# Editing an antibody against a hemerythrin-like protein

The target is a hemerythrin-like domain-containing protein from a Desulfobulbaceae bacterium, possibly just one domain of it.

Target sequence: MNTISIHWTPDLAVGITEIDDQHRQLFSLLADFYTNLQKGAGRDVLAKMLEDLMTYAGQHFIAEEAYLKDHPDLAQHRQQHYSFIKQMNQFERDYLLGNISLSVDMVKYVTNWLQGHISDIDKEFFSSMQSKAE

Starting antibody Fv: VH: EVKLEESGGGLVQPGGSMKLSCAASGFFFGRHSMNWVRQSPEKGLEWVAEIRNKLNNYAIYYAESVKERFTILRDDSKSSVYLQMNSLRAEDTGIYYCSRPFSYGGVGPRFRLDVWGAGTTVTVSS VL: DIQMTQSPTSLSASVGETVTITCRTSENINNYLTWYQQKQGKSPQVLVYNAAFLEDGVPSRFSGSGSGTQYSLKINSLQPEDFGTYYCQHISSSTITFGGGTKLEIK

Predicted structure:
Amino acid sequence: MNTISIHWTPDLAVGITEIDDQHRQLFSLLADFYTNLQKGAGRDVLAKMLEDLMTYAGQHFIAEEAYLKDHPDLAQHRQQHYSFIKQMNQFERDYLLGNISLSVDMVKYVTNWLQGHISDIDKEFFSSMQSKAE
Amino acid sequence: EVKLEESGGGLVQPGGSMKLSCAASGFFFGRHSMNWVRQSPEKGLEWVAEIRNKLNNYAIYYAESVKERFTILRDDSKSSVYLQMNSLRAEDTGIYYCSRPFSYGGVGPRFRLDVWGAGTTVTVSS
Amino acid sequence: DIQMTQSPTSLSASVGETVTITCRTSENINNYLTWYQQKQGKSPQVLVYNAAFLEDGVPSRFSGSGSGTQYSLKINSLQPEDFGTYYCQHISSSTITFGGGTKLEIK
């Protein structure tokens, strides 16, 4: 039994309701994809779920960067968003070319990235912006 | 492999018309904006037109130099983008590239043009 | 529209030299600047994005810098494969603008 823990937890909260809700939704979309992958869902179903995940991630990065627009290290934060999108484009290309065996690797990548990015980067950036504003 | 393949170039007289095509593969075409960029020895690279994706209501933008003479079109079901060129002038001569911008999953601003085709040559000469 | 002025228009250099190409903009573009390399007979390829970040696979001898209205591309220790044409570029909400290009030739 291979299980990947795909859950938002309260210790990942960054303190901005819109952003925390979006983080929860990203984990939910990823968990839904993994469940369907394990059930042997067809290629068209998984492709649509991947498109929806990518679109939502993009919308989330736009909203997150708007909250951080005045942060002095916004460019470094964007670099992490760029790297994520580039890696997901690689998974998308591999998927379209028939390399579906990489779908579990994609789930592992996204899970680890979300947890690490939120806990190590987003929380620091949003905390520093709140301290500065006070 | 991600690929863009232009076609439809050739020789045309001033005042004439030509339609360029670009076929895409290896990515979810409908989630991306698409661009035409041209190149001549005199001007180097020059952006021509952009058509945004369905999420952005297929918004269209043109360089001022081609506005009202060129029409960019897309057909997501064929993973293709087109450039209809009318009232062609000598200064429209060049290599025409199809290009895909990098953006966050097809959403928001476009940051750079990360995929290019090999180009198709248009020559406007009498 | 944003005006982008590249300099020099052409540059001759020997293998092993270090060169710098500049791009000046008519208004602050907040580091939304891309450098492209175009080798003879090929389509352009991204070298540097967001003013200072290398695209994957680009050798570390390339570096970008600058802010506001002035940006530079530096190529340390030129290699034979670095000769070609270089373009800076900016994308706004409604337009895409390229610099005039810099042709880098072997001396």

The antibody sits on a helical face of the target. Heavy CDR-H3 covers the middle, around target I62, E65, Y82 and I85, while CDR-H1 reaches target E51, E92 and L96. The light chain meets target R78, Q79, Y82 and K86. Numbering is sequential along each chain, not by an antibody scheme.

Every structure and binding outcome here is computed, and nothing has been measured. Each trial edits the best design so far, called the parent, and its edits carry forward only if the variant ranks higher.

## Heavy S103D

Heavy S103, in CDR-H3, only grazes target I85. Is S103D predicted to improve on the parent?

Prediction: Yes, an improvement, and the variant becomes the parent. The aspartate also just grazes I85, so the contacts do not explain the gain.

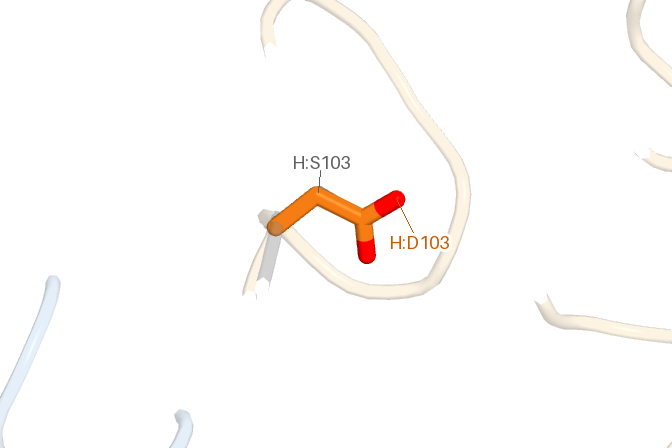
Heavy S103D, with the old side chain gray and the new one orange; target residues, blue in these close-ups, are too distant to be drawn. Only one of the repeated predictions is pictured each time, with dashes for its possible hydrogen bonds; some don't hold up in repeat predictions, and the text doesn't count them.

## Heavy Y104M and G108I

Heavy Y104 packs against target G58, F61, I62, E65, H81, Y82 and I85, and hydrogen-bonds to E65. Heavy G108 brushes I62. How should the variant with Y104M and G108I rank?

Prediction: Far below the parent, with no reliable pose. Losing the ring and hydroxyl could be costly, as could stiffening the loop by replacing a glycine. This trial cannot separate the two.

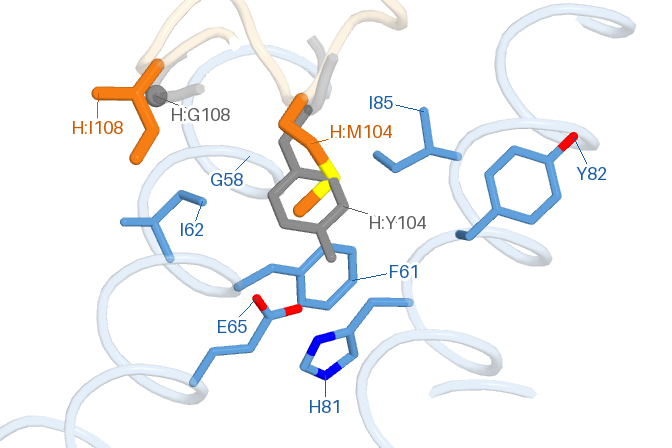
Heavy Y104M and G108I beside target G58, F61, I62, E65, H81, Y82 and I85.

## Heavy F27A and R31D

In CDR-H1, heavy F27 lightly touches target E92 and L96. Heavy R31 lies against E51 and M54 and forms a salt bridge with E92. What do F27A and R31D do to predicted affinity?

Prediction: It falls sharply, and the model cannot place the antibody with confidence. An aspartate between two target glutamates would probably be repelled, though losing the F27 ring may also unsettle the loop.

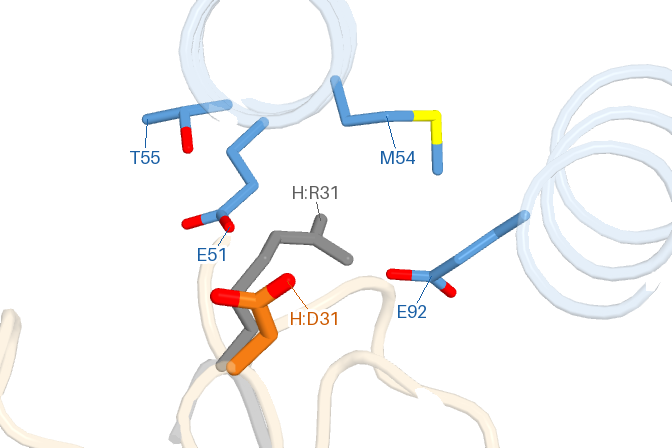
Heavy R31D, laid onto the parent's pose, with target E51, M54, T55 and E92.

## Heavy F102M and V107N

Heavy F102 rests on target Y82, I85 and K86, and heavy V107 on T55, G58 and Q59. Are F102M and V107N together harmful or helpful?

Prediction: Harmful, apparently. Methionine keeps the same neighbors, while asparagine trades the valine's packing for a hydrogen bond to the T55 backbone. Light E55 loses its salt bridge with target K86. A flexible chain may pack less well than a ring, and burying an amide costs hydration, so either edit could be responsible.

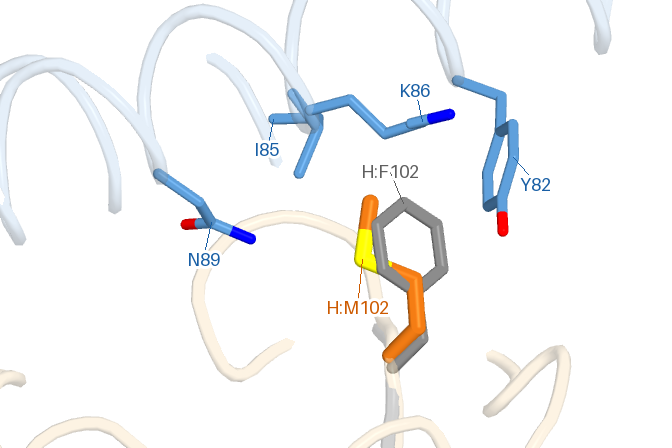
Heavy F102M with target Y82, I85, K86 and N89.

## Heavy Y104M

Heavy Y104, with its broad packing and its hydrogen bond to target E65, now changes alone. Does Y104M retain, exceed or fall short of the parent's predicted binding?

Prediction: It falls far short. Methionine packs against target M54, G58, F84, I85 and M88, abandoning F61, H81 and the E65 bond. Heavy F111 and R112 find new contacts, while heavy F28 leaves target A47 and light N50 loses its hydrogen bond to Y82. Nonpolar bulk seems a poor substitute for a ring that holds a hydroxyl toward E65.

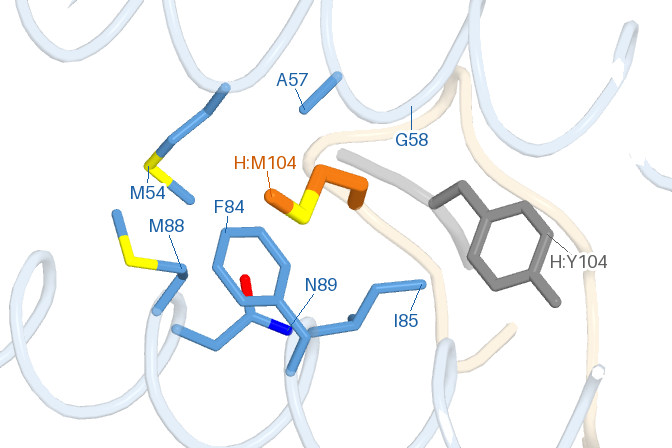
Heavy Y104M among target M54, A57, G58, F84, I85, M88 and N89.

## Heavy D103K and F111S

Heavy D103 skims target I85, and heavy F111 packs against Y82. Are D103K and F111S predicted to improve on the parent?

Prediction: No, a large step backward, with no dependable pose. The charge reversal may disturb CDR-H3, and serine is too small to cover Y82 as a ring does. Neither effect is isolated.

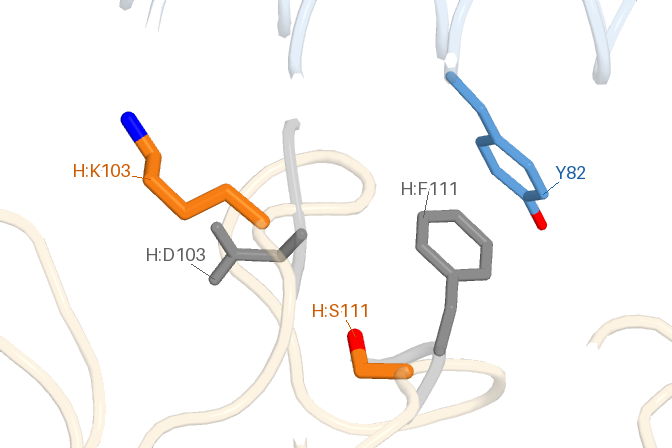
Heavy D103K and F111S, laid onto the parent's pose, with target Y82.

## Heavy V107I

Heavy V107 sits against target T55, G58 and Q59. Where should V107I, one carbon larger, rank?

Prediction: Below the parent. Isoleucine touches Q59 and I62 but leaves T55 and G58, and light N50 loses its hydrogen bond to target Y82. A compact side chain probably nestles better against the helix here.

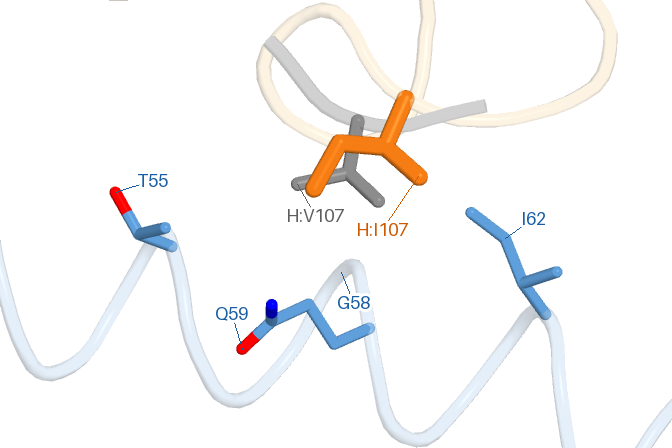
Heavy V107I with target T55, G58, Q59 and I62.

## Heavy F102Y

Heavy F102 lies across target Y82, I85 and K86. How does predicted affinity respond when F102Y adds a hydroxyl?

Prediction: It falls steeply. Tyrosine hydrogen-bonds to the backbone of Y82 and K86 but keeps its packing only with I85, and the light N50 bond to Y82 disappears. Helical backbone groups already have partners, so the new bonds may not repay burying a hydroxyl and displacing the ring.

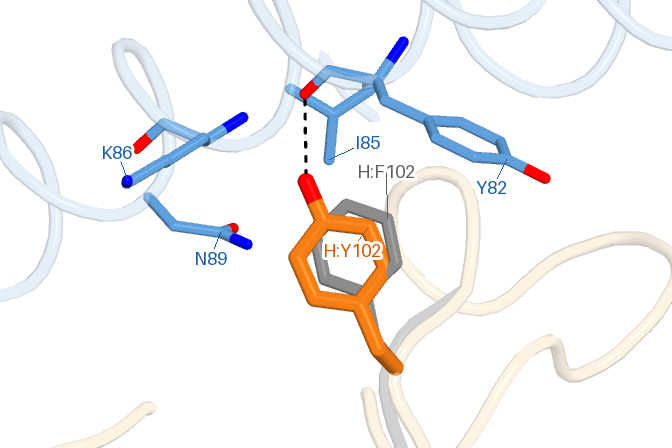
Heavy F102Y with target Y82, I85, K86 and N89.

## Heavy G26I and light F53S

Heavy G26, in CDR-H1, scarcely reaches target R93 and L96. Light F53, in CDR-L2, packs against Q79. Do G26I and F53S help or harm?

Prediction: Neither, apparently, so the parent stays. Isoleucine adds packing with R93 and L97, and serine swaps packing for a hydrogen bond to Q79. Both edits may be neutral, or a gain may cancel a loss.

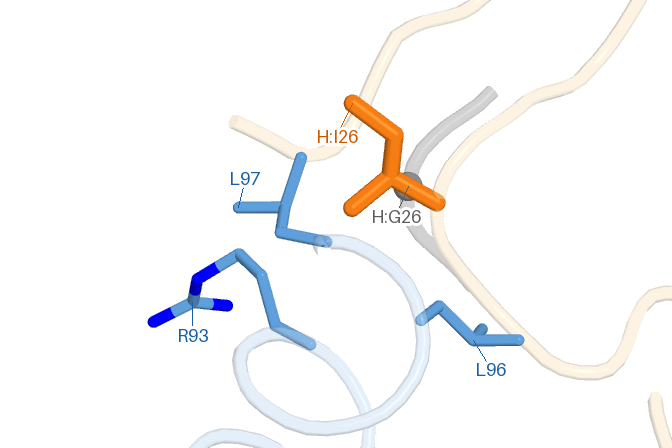
Heavy G26I with target R93, L96 and L97.

## Light N31D

Light N31, in CDR-L1, has no lasting contact with the target. Does N31D retain, exceed or fall short of the parent's predicted binding?

Prediction: It retains it, and is not carried forward. The aspartate finds no steady partner either, so its charge probably matters little here.

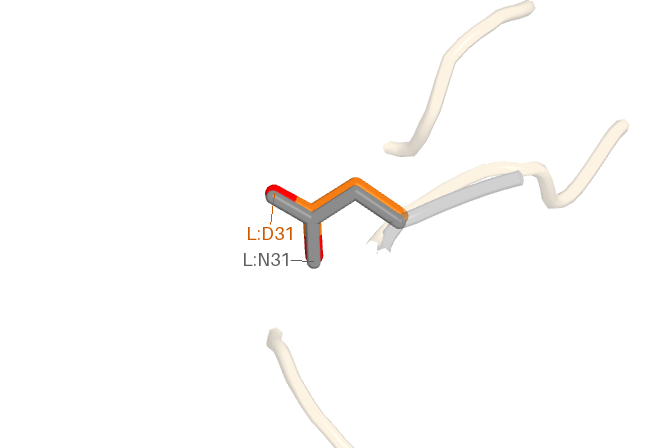
Light N31D, with no target residue near enough to be drawn.

## Heavy F111L and light Y49I

Heavy F111 leans on target Y82. Light Y49, a framework residue, packs against Q79 and Y82 and hydrogen-bonds to Q79 and K86. Are F111L and Y49I predicted to improve on the parent?

Prediction: No, a step backward. Both new side chains still touch Y82, but isoleucine cannot make the hydrogen bonds. Heavy Y104 also slips off target I62 and I85, and light N50 loses its bond to Y82. Removing both rings may loosen the fit more than new contacts at I62 and R78 can offset.

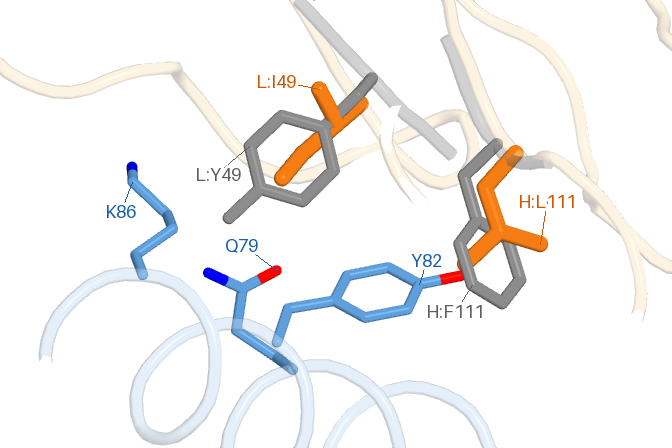
Light Y49I and heavy F111L with target Q79, Y82 and K86.

## Heavy R31L

Heavy R31 touches target E51 and M54 and pairs its charge with E92. How should R31L rank?

Prediction: Level with the parent, which stays. Leucine keeps only the M54 contact, and light Y49 loses its packing with Q79. The salt bridge thus seems dispensable, perhaps because water competes for it. The earlier failure of F27A with R31D then points toward repulsion or the missing ring.

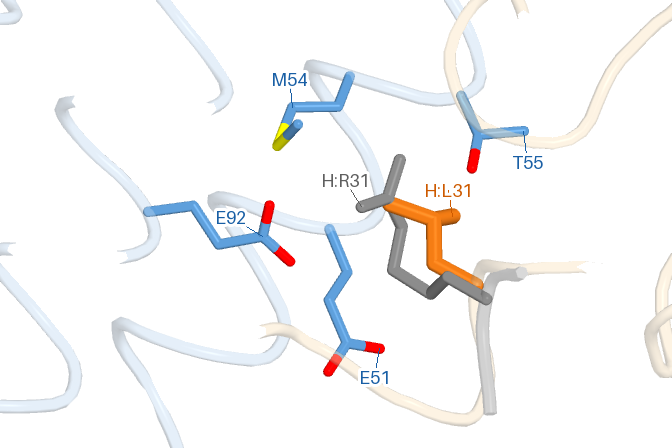
Heavy R31L with target E51, M54, T55 and E92.

## Heavy F102K and Y104F

Heavy F102 covers target Y82, I85 and K86, while heavy Y104 packs between the helices and bonds to E65. What happens to predicted affinity with F102K and Y104F?

Prediction: It drops sharply, and no trustworthy pose emerges. Lysine would bring positive charge onto a largely nonpolar patch beside K86, and phenylalanine cannot hydrogen-bond to E65. Either could account for the loss.

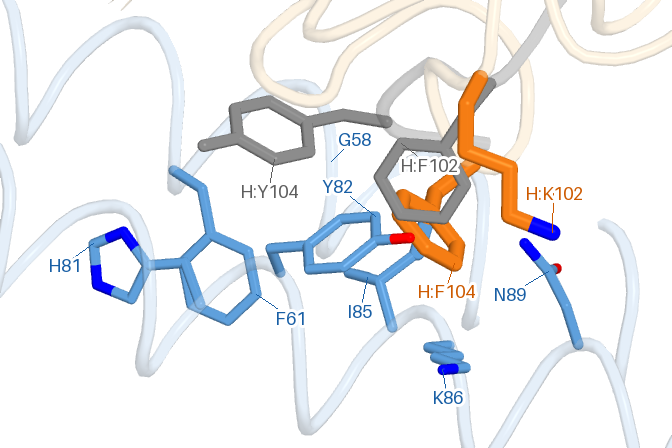
Heavy Y104F and F102K with target G58, F61, H81, Y82, I85, K86 and N89.

## Heavy Y104H

Heavy Y104 offers a ring to target F61 and H81 and a hydroxyl to E65. Is Y104H, also aromatic and able to donate a hydrogen bond, harmful or helpful?

Prediction: Very harmful, apparently, with the placement left uncertain. Histidine is shorter and more polar, and probably cannot both fill the site and reach E65.

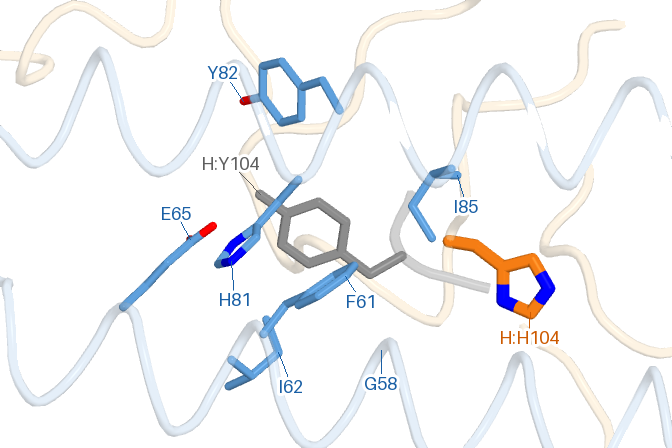
Heavy Y104H, laid onto the parent's pose, with target G58, F61, I62, E65, H81, Y82 and I85.

## Heavy G26E and F28W

Heavy G26 makes only glancing contact with target R93 and L96. Heavy F28 packs against A47, L50, E51, E92 and L96. With G26E and F28W, is the parent's predicted binding retained, exceeded or reduced?

Prediction: It is exceeded, and both edits enter the parent. Glutamate packs against R93 and L97, as isoleucine did, and adds a salt bridge with R93. Tryptophan lies on A47, E92 and L96. Elsewhere, heavy L55 reaches target T55 and heavy V107 takes over I62 from Y104, while heavy V2 leaves R93 and light Y49 stops packing against Q79. The charge pair and the broader ring are both plausible sources of the gain.

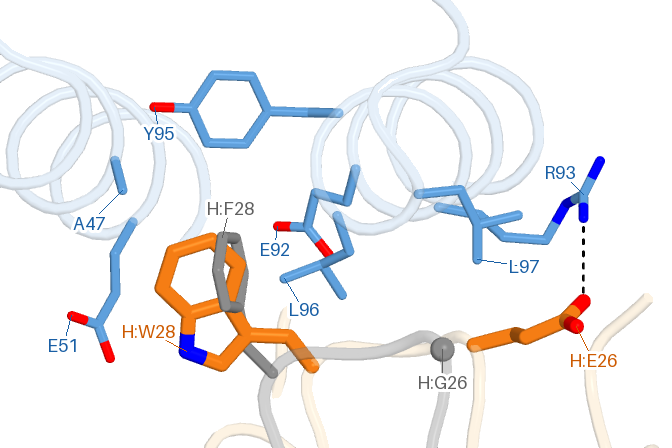
Heavy F28W and G26E with target A47, E51, E92, R93, Y95, L96 and L97.

## Heavy R112N and light E55D

Heavy R112 holds its positive charge close to target K86, with which light E55 forms a salt bridge. Are R112N and E55D predicted to improve on the parent?

Prediction: Yes, an improvement, and both carry forward. Asparagine hydrogen-bonds to target Y82, and aspartate keeps the K86 bridge. Heavy H32 and the W28 backbone gain bonds to E92, and the light N30 backbone to R78, although heavy Y104 and F111 leave Y82. Relief of repulsion at K86 is a likely reason, but the shorter acid may contribute too.

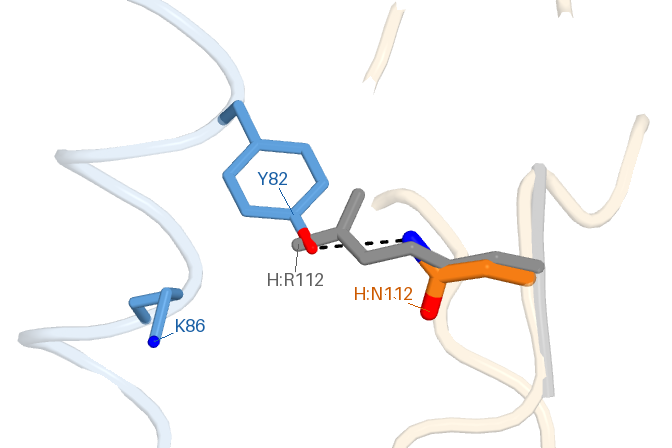
Heavy R112N with target Y82 and K86.

## Heavy Y104S and light Y49F

In this parent, heavy Y104 packs against target G58, F61, E65 and H81 and bonds to E65, while light Y49 rests on Y82. Where should the variant with Y104S and Y49F rank?

Prediction: Below the parent. Serine bonds to the M54 backbone and touches I85, and phenylalanine packs against Q79 and Y82. Heavy P109 moves onto F61 and E65, but heavy V107 leaves Q59 and I62, and N112 loses its Y82 bond. The loop may only partly make up for the missing tyrosine, though Y49F could share the blame.

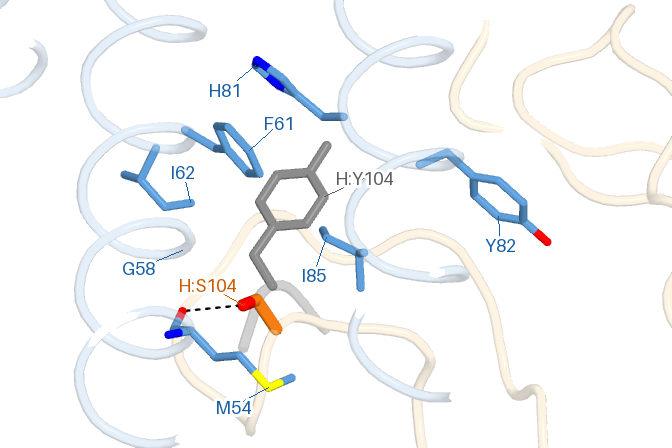
Heavy Y104S with target M54, G58, F61, I62, H81, Y82 and I85.

## The resulting design and what the target wants

The best design carries heavy G26E, F28W, S103D and R112N with light E55D. It ranks far above the start in predicted binding, and its interface is modelled with confidence.

Final sequence: VH: EVKLEESGGGLVQPGGSMKLSCAASEFWFGRHSMNWVRQSPEKGLEWVAEIRNKLNNYAIYYAESVKERFTILRDDSKSSVYLQMNSLRAEDTGIYYCSRPFDYGGVGPRFNLDVWGAGTTVTVSS VL: DIQMTQSPTSLSASVGETVTITCRTSENINNYLTWYQQKQGKSPQVLVYNAAFLDDGVPSRFSGSGSGTQYSLKINSLQPEDFGTYYCQHISSSTITFGGGTKLEIK

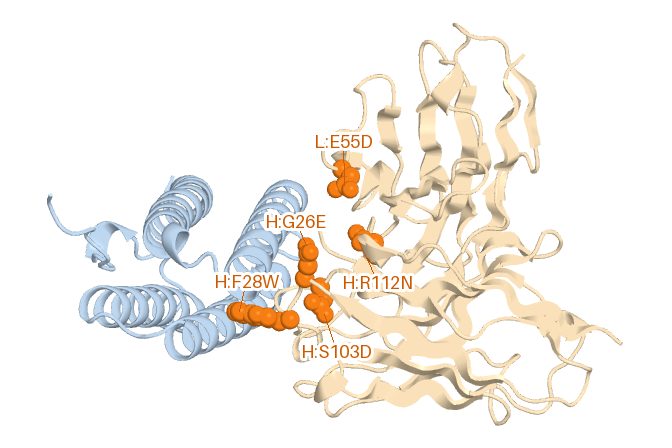
The whole final complex, with the target pale blue, the antibody pale orange and the side chains that differ from the start as orange spheres.

At the center, the predictions favor tyrosine at heavy 104, packed by target F61 and H81 and bonded to E65. They favor a nonpolar ring at heavy 102 over Y82, I85 and K86, and a compact valine at heavy 107. Every variant altering these positions ranks lower. Aspartate is preferred to serine at heavy 103, for reasons the contacts leave open.

Around the rim, the predictions favor acids facing the target's bases: heavy E26 at R93, and light D55 and D56 at K86, with a neutral hydrogen-bonding residue at heavy 112. Heavy W28 covers the patch around target A47 and L96. The edits behind these features come in pairs, so their individual worth is unknown.

Heavy 31 tolerates leucine, and light 31 tolerates aspartate. The predictions argue against a hydroxyl at heavy 102 or extra bulk at heavy 107. On the weaker evidence of paired edits, they also discourage an acid between target E51 and E92, positive charge near K86, and stripping the rings from heavy 111 and light 49.